Researcher: What are we starting from? The target is the energy transducer TonB from Moraxella atlantae: MAQNNESIKFGNGDAAWKTKPNLNFSGNLARIIEVQNLSNMKVQLHVNDKGKINSVMITRSSGNAQVDSAVSQRLRSAKLKPFIRNGVAVSGIGNLTIQLH

The starting binder is an antibody Fv, numbered sequentially along each chain: VH: DVQLQESGPSLVKPSQTLSLTCSVTGDSISNGPWSWIRKFPGNRLEYMGYVTEDGNTFYNPSLKSRISITRDTSKNQYYLDLNSVTTEDTATYYCANFLLDYWGQGTLVTVSA VL: DIVLTQSPATLSVTPGNSVSLSCRASQSVDDDLHWYQQKSHESPRLLIKFANERHSGIPSRFSGSGSGTDFTLSINSVETEDFGMYFCQQMNNMPRTFGGGTKLEIK

Here is the predicted structure of the unmutated complex.
């Protein structure tokens, strides 16, 4: 089985996105992000060979469970450019730091 | 309170499959990934892998496809299978959550003829 | 794999004195370095996460510092319940790896 064992690090504004996540929150979540001193989130992603995000795993919480959940849901609606190994699209693991402010 | 408890045989013969169960209480295993770790004689710890709530896995390449981690959400349990064991697989096996802040008590598995 | 080298392998201390334990990574792990305590016949206990964040319920005499490749766990005024093994662990790269441990023992 061809799986990329290397983890790739990138940010929410990185050019690795095929479909960028919508992290522009409104309502209570926007208020929480604005007024609380939240940590930048870190997530680990399982990404298939078509760039679909099959799992979102929080490795560092923002400090707020509602924000964590909302970011995770928005990430599942996004797509990455497929990881490439030797000219072939492969599944892999991505690591992402989410800037909240 | 999240609690994890390993169960399974304490003695396994070489070439057999080592099979362990982790029973989780105080949380649903659908709420995150779950890990297996082992500690060899001499205090060396090895991260073995995890299974996610979506059924995705990571396995340490050192285990060379001998490992399988599966789950049963209806029983709130997840499992370790390690194939083709040798005496070098003798260790204390731990289950733990994804971030490794909750650990089971550990179970010693001896591989001996 | 990222190798974590802990030193010293054994550290003897009289209760009330302070100690520092070292963990050095073979390449940068940013701040994704975590410290665990394991006493005889117990499972590992998380002390410090992300190099310097004390885990909930951990006494303030434990502190962590460092980033990149060089990390330190400090224990101010060691108490008798602190003796045991200490491990560092990184989650920056897969597979996650642990250091070889430092045994803290009574002098």
């Amino acid at each position: 089985m061809a799986q990329n064992n290397e983890s790739i690090k990138f940010g929410n504004g990185d050019a690795a996105w095929k479909t960028k996540p919508n992290l522009n929150f409104s309502g209570n979540l926007a208020r929480i992000i604005e007024v609380q001193n939240l940590s930048n989130m870190k997530v680990q992603l399982h990404v298939n060979d078509k760039g679909k995000i099959n799992s979102v795993m929080i490795t560092r919480s923002s400090g707020n469970a509602q924000v964590d959940s909302a970011v995770s849901q928005r990430l599942r609606s996004a797509k990455l450019k497929p990881f490439i190994r030797n000219g072939v699209a492969v599944s892999g693991i991505g690591n992402l730091t989410i800037q909240l402010h | 309170d999240v609690q994890l408890q390993e169960s399974g045989p304490s003695l396994v013969k070489p070439s057999q499959t080592l099979s362990l169960t982790c029973s989780v209480t105080g949380d649903s295993i659908s709420n995150g990934p779950w890990s297996w770790i082992r500690k060899f004689p001499g205090n060396r710890l090895e991260y073995m892998g995890y299974v996610t709530e979506d059924g995705n896995t990571f396995y340490n390449p050192s285990l060379k496809s001998r490992i399988s981690i599966t789950r049963d959400t209806s029983k709130n349990q997840y499992y370790l299978d390690l194939n083709s064991v040798t005496t070098e697989d003798t260790a204390t096996y731990y289950c733990a959550n994804f971030l490794l802040d909750y650990w089971g008590q550990g179970t010693l598995v001896t591989v001996s003829a | 794999d990222i190798v974590l080298t802990q030193s010293p392998a054994t550290l003897s201390v009289t209760p009330g004195n302070s100690v520092s334990l070292s963990c050095r990574a073979s390449q940068s792990v940013d701040d994704d370095l975590h410290w665990y305590q394991q006493k005889s016949h117990e499972s590992p206990r998380l002390l410090i996460k992300f190099a310097n964040e004390r885990h909930s319920g951990i006494p303030s005499r434990f502190s962590g510092s460092g980033s990149g490749t060089d990390f330190t766990l400090s224990i101010n005024s060691v108490e008798t319940e602190d003796f045991g093994m200490y491990f560092c662990q990184q989650m920056n790269n897969m597979p996650r790896t642990f250091g070889g441990g430092t045994k803290l023992e009574i002098k």

Modeller: All structures and binding effects here come from computational prediction, not measurement. The Fv sits mainly on the target's strands. VH P33, Y50, T52 and F98 surround target M57, and VH Y50 also hydrogen bonds to target Q44 and H46. VL D30, D31 and E53 form salt bridges with target K9, K42 and R60.

Researcher: What does VH F to S at position 98 do?

Modeller: It is predicted to be strongly deleterious. The ring rests against target M57 and T59, and with serine no reliable pose emerges. A small polar side chain probably cannot replace that packing.

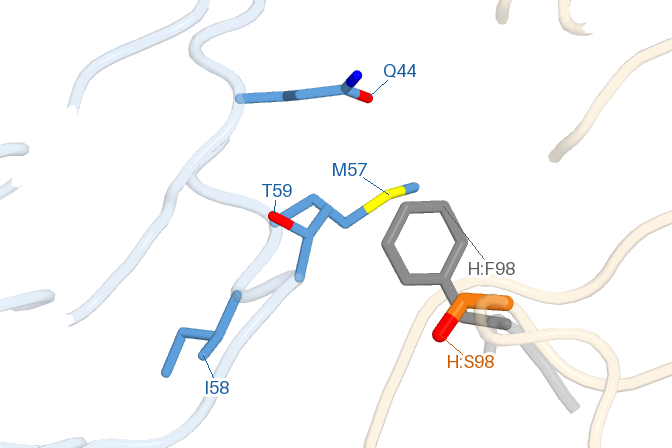
VH F to S at position 98 near target M57 and T59, with the old side chain gray, the new orange and target residues blue. Only one of the repeated predictions is pictured each time, with dashes for its possible hydrogen bonds; only those that persist from model to model count as bonds in the text.

Researcher: And VH F to S at position 58, with VL N to S at position 93?

Modeller: The pair scores below the starting design. VH F58 packs against target I93, whereas serine only grazes target H46 and I93. VL position 93 has no lasting contact either way, so the lost ring is the likelier cause, though it isn't isolated.

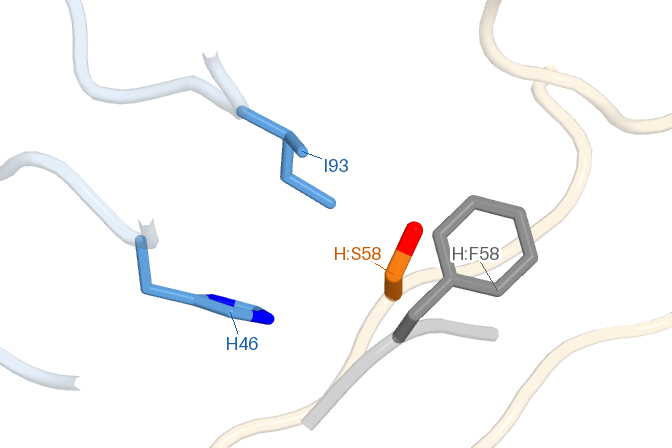
VH F to S at position 58, near target H46 and I93.

Researcher: What about VH Y to Q at position 50, with VL D to G at position 31 and M to Y at position 94?

Modeller: This is expected to be a much weaker binder, with no dependable pose. It removes the VH tyrosine that engages target Q44, H46 and M57, and the VL charge paired with target K42 and R60. Either loss could matter; VL M94 has only marginal contacts to lose.

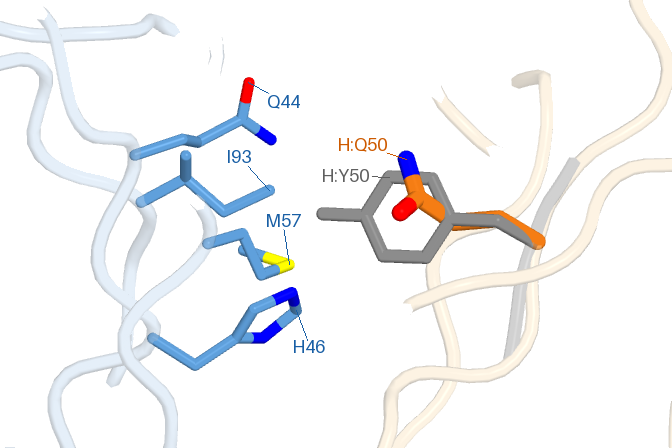
VH Y to Q at position 50, overlaid on the earlier pose, near target Q44, H46 and M57.

Researcher: Next is VH N to L at position 56, with VL N to Q at position 93.

Modeller: This is predicted to boost binding. VH L56 gives up a hydrogen bond to target S55 but lies against both H46 and N54, while VL Q93 brushes target S7, K9 and N95. Broader packing may outweigh the losses, which include VH T52 against target M57 and VH D54's bond to target S55. Both mutations enter the parent sequence, the running best used for comparison.

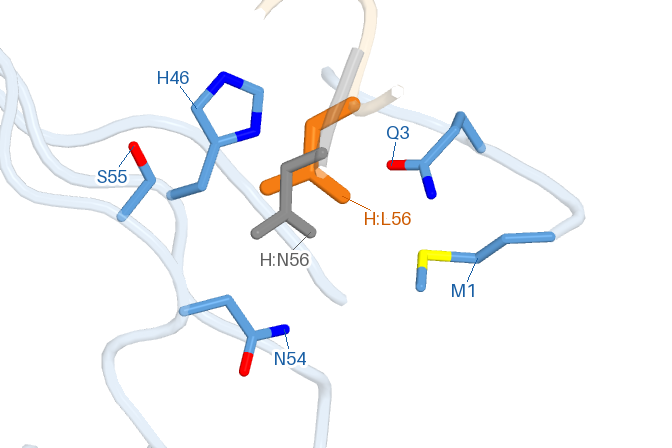
VH N to L at position 56, near target H46, N54 and S55.

Researcher: How does VH T to N at position 52 fare?

Modeller: It is predicted to be beneficial and is kept. Threonine now only skims target H46 and M57; asparagine packs against M57 and hydrogen bonds to S55, plausibly because its amide reaches farther. VH D54 also regains its bond to target S55, and VH T57 gains one to target Q3.

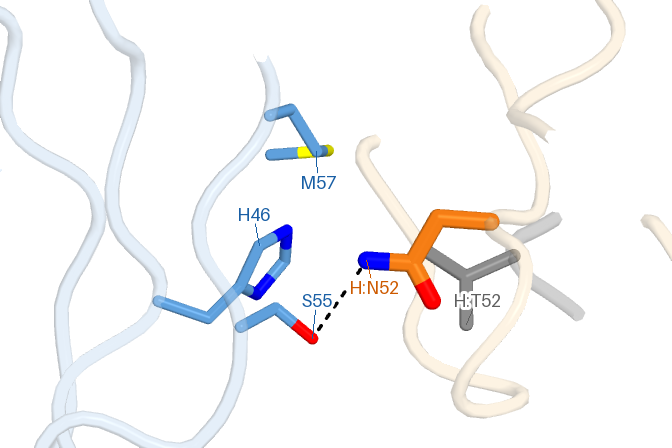
VH T to N at position 52, near target H46, S55 and M57.

Researcher: And VL N to T at position 92?

Modeller: It is predicted to be neutral, so the parent sequence stays. A faint contact with target N95 becomes a backbone hydrogen bond, without evident benefit.

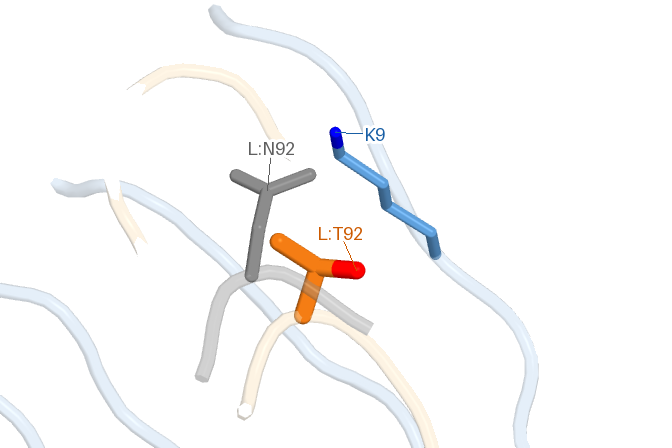
VL N to T at position 92, near target K9.

Researcher: What about VH F to Y at position 58?

Modeller: It scores level with the parent sequence and isn't kept. Tyrosine retains the packing against target I93 and adds N5, suggesting either aromatic ring serves.

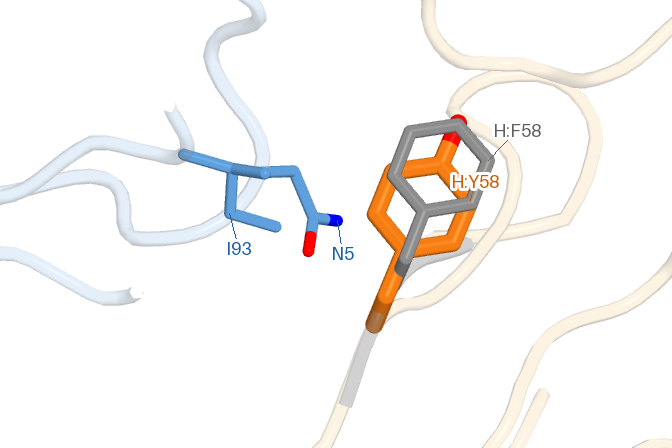
VH F to Y at position 58, near target N5 and I93.

Researcher: The next trial combines VH Y to V at position 50 and N to M at position 52 with VL D to Q at position 31.

Modeller: It scores far below the parent sequence, and the pose shifts. VH V50 and VL Q31 hold no stable contacts, while VH M52 lies against target I93 instead of S55 and M57. VH D54 also loses target S55 and R76. The lost polar links probably help position the Fv, but no single mutation can be blamed.

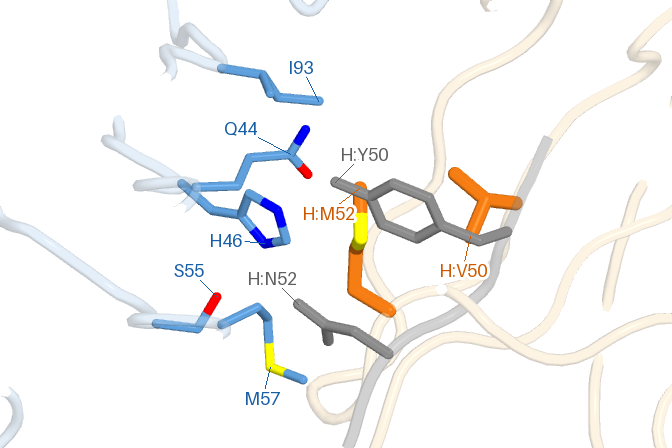
VH N to M at position 52 and Y to V at position 50, near target H46, S55, M57 and I93.

Researcher: And VH Y to E at position 50 alone?

Modeller: It is predicted to diminish binding sharply. Glutamate scarcely reaches target Q44, losing tyrosine's hydrogen bonds and its packing against H46 and M57. VH N52 and L56 lose packing too. This site seems to suit a large ring with a polar tip.

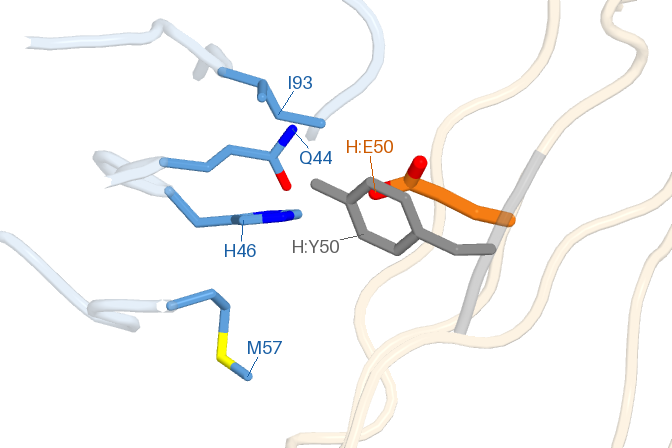
VH Y to E at position 50, near target Q44, H46 and M57.

Researcher: What of VH N to S at position 52 and L to D at position 56, with VL N to S at position 52?

Modeller: They are predicted to be highly deleterious, leaving the pose uncertain. VH S52 may be too short to reach target S55, and VH D56 puts charge where leucine meets target H46 and N54. VL N52 has no regular contact to lose. Their effects can't be separated.

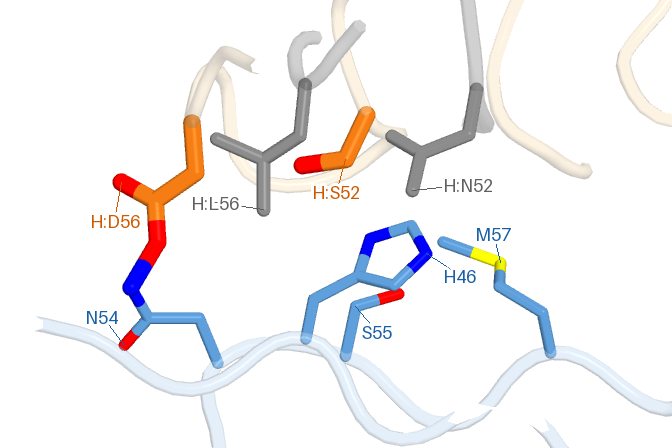
VH L to D at position 56 and N to S at position 52, near target H46, N54, S55 and M57.

Researcher: Next is VH L to N at position 56, with VL F to L at position 50 and E to D at position 53.

Modeller: A much weaker binder is expected. This undoes the VH leucine and alters two VL residues that meet target R60, one by packing and one by charge. Without a credible pose, the cause remains unclear.

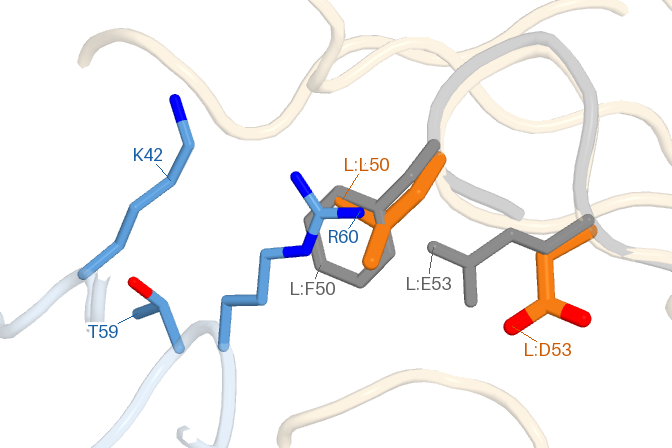
VL F to L at position 50 and E to D at position 53, overlaid on the earlier pose, near target K42 and R60.

Researcher: And VH Y to Q at position 50 and L to V at position 56, with VL D to E at position 31?

Modeller: This scores far below the parent sequence, with no settled pose. VL E31 keeps the charge that pairs with target K42 and R60, so suspicion falls on reduced VH packing around target H46, although the longer acid could also fit poorly.

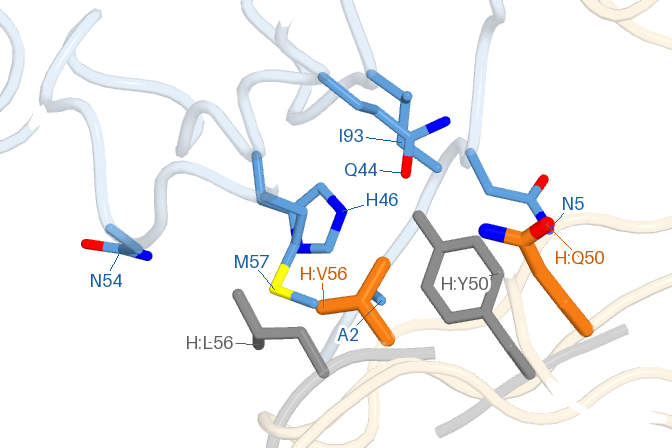
VH Y to Q at position 50 and L to V at position 56, near target Q44, H46, N54 and M57.

Researcher: What about VH G to K at position 32, E to Q at position 53 and G to N at position 55?

Modeller: This is expected to be a stronger binder and becomes the parent sequence. VH Q53 hydrogen bonds to the backbone of target V56, which glutamate only grazes, perhaps because an amide can donate a hydrogen bond. VH N55 brushes target M1, and VH K32 has no persistent contact. VL D30 regains its salt bridge to target K9, and VL M94 adds a backbone bond to target S7. The credit belongs to the set.

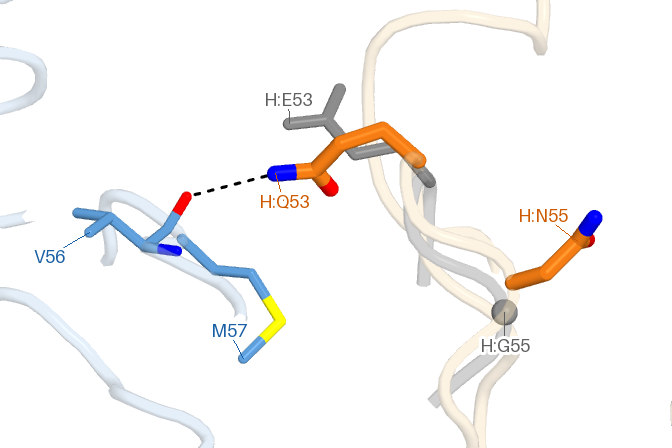
VH E to Q at position 53 and G to N at position 55, near target V56 and M57.

Researcher: How does VH Y to R at position 50 fare?

Modeller: It is predicted to diminish binding greatly. The Fv adopts a different pose, with arginine pairing with target E34 and bonding to the H101 backbone. These contacts apparently cannot replace tyrosine's fit at target Q44, H46 and M57.

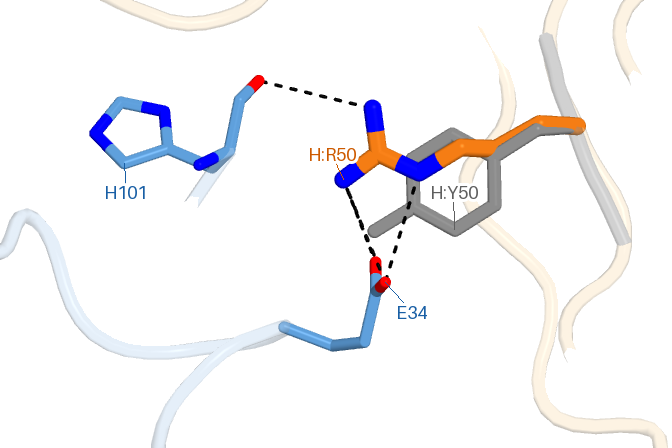
VH Y to R at position 50, with the old binder overlaid on the new pose, near target E34 and H101.

Researcher: And VH Y to S at position 50 and D to L at position 54, with VL M to Q at position 91?

Modeller: They score below the parent sequence. VH S50 loses tyrosine's contacts, and VH L54 cannot make aspartate's hydrogen bond to target S55 or salt bridge to R76. New backbone bonds, including one between VL Q91 and target N95, seem insufficient compensation.

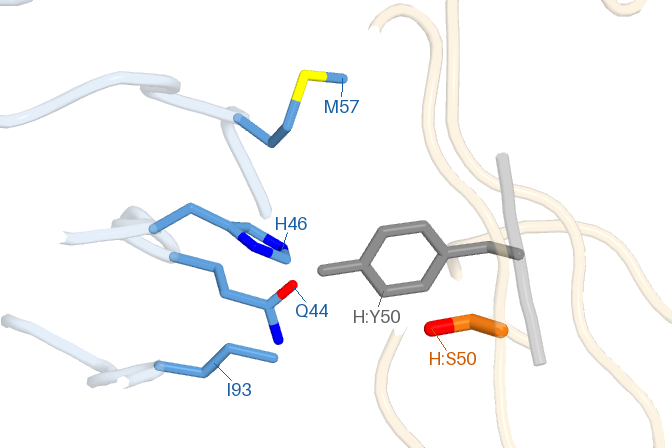
VH Y to S at position 50, near target Q44, H46 and M57.

Researcher: What does VL S to T at position 28 do?

Modeller: It is predicted to be neutral and isn't kept. Serine's slight contact with target K9 disappears, as does VL D30's salt bridge there, suggesting that bridge contributes little.

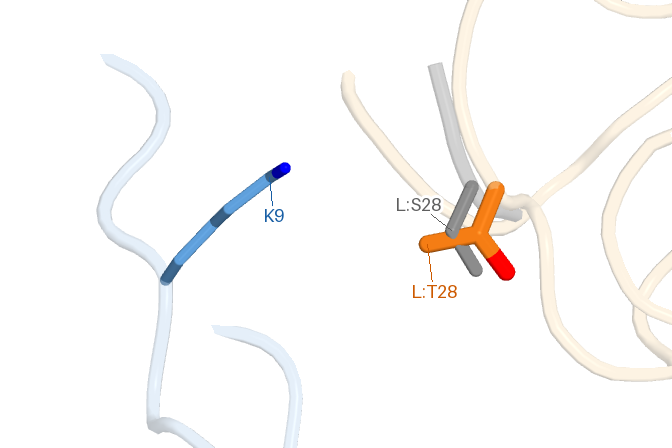
VL S to T at position 28, near target K9.

Researcher: And VH Y to F at position 59, with VL F to N at position 50?

Modeller: They score about level with the parent sequence, which stays. VH F59 loses only glancing contacts. VL N50 gives up packing against target K42 but still lies against R60 and hydrogen bonds to it. VL D32 replaces VL E53 as that arginine's salt bridge partner, so gains may offset losses.

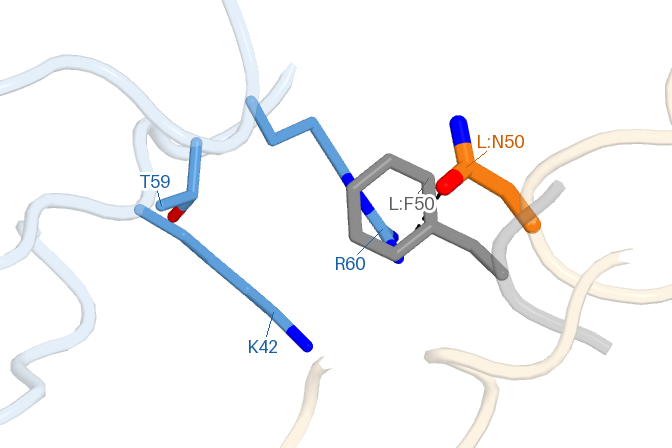
VL F to N at position 50, near target K42, T59 and R60.

Researcher: Which design is best overall?

Modeller: It carries VH K32, N52, Q53, N55 and L56 with VL Q93, has a confidently predicted interface and scores far above the start: VH: DVQLQESGPSLVKPSQTLSLTCSVTGDSISNKPWSWIRKFPGNRLEYMGYVNQDNLTFYNPSLKSRISITRDTSKNQYYLDLNSVTTEDTATYYCANFLLDYWGQGTLVTVSA VL: DIVLTQSPATLSVTPGNSVSLSCRASQSVDDDLHWYQQKSHESPRLLIKFANERHSGIPSRFSGSGSGTDFTLSINSVETEDFGMYFCQQMNQMPRTFGGGTKLEIK

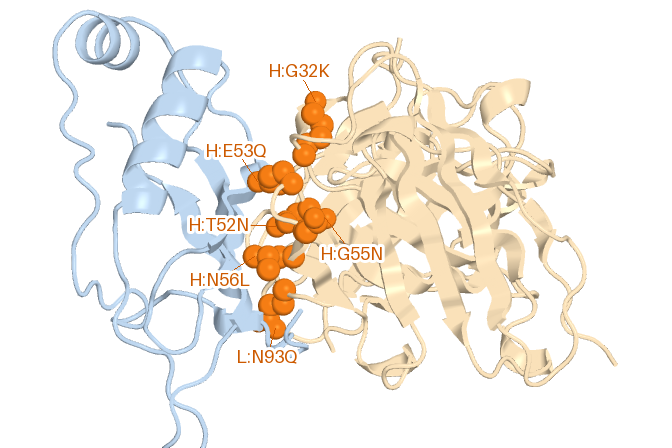
The final complex, with the target pale blue, the binder pale orange and side chains that differ from the start as orange spheres.

Researcher: What does this target want from a binder?

Modeller: The predictions favor aromatic VH Y50 and F98 around target M57, and F or Y at VH position 58 against target I93. Nearby they favor VH N52 bonding to target S55 and, on evidence from combined mutations, nonpolar L56, amide Q53 and acidic D54 in VH. They also favor keeping VL acids facing target K42 and R60, though the exact pairing can vary. Avoid replacing VH Y50, shrinking the other two VH rings to serine, or disturbing several established contacts at once.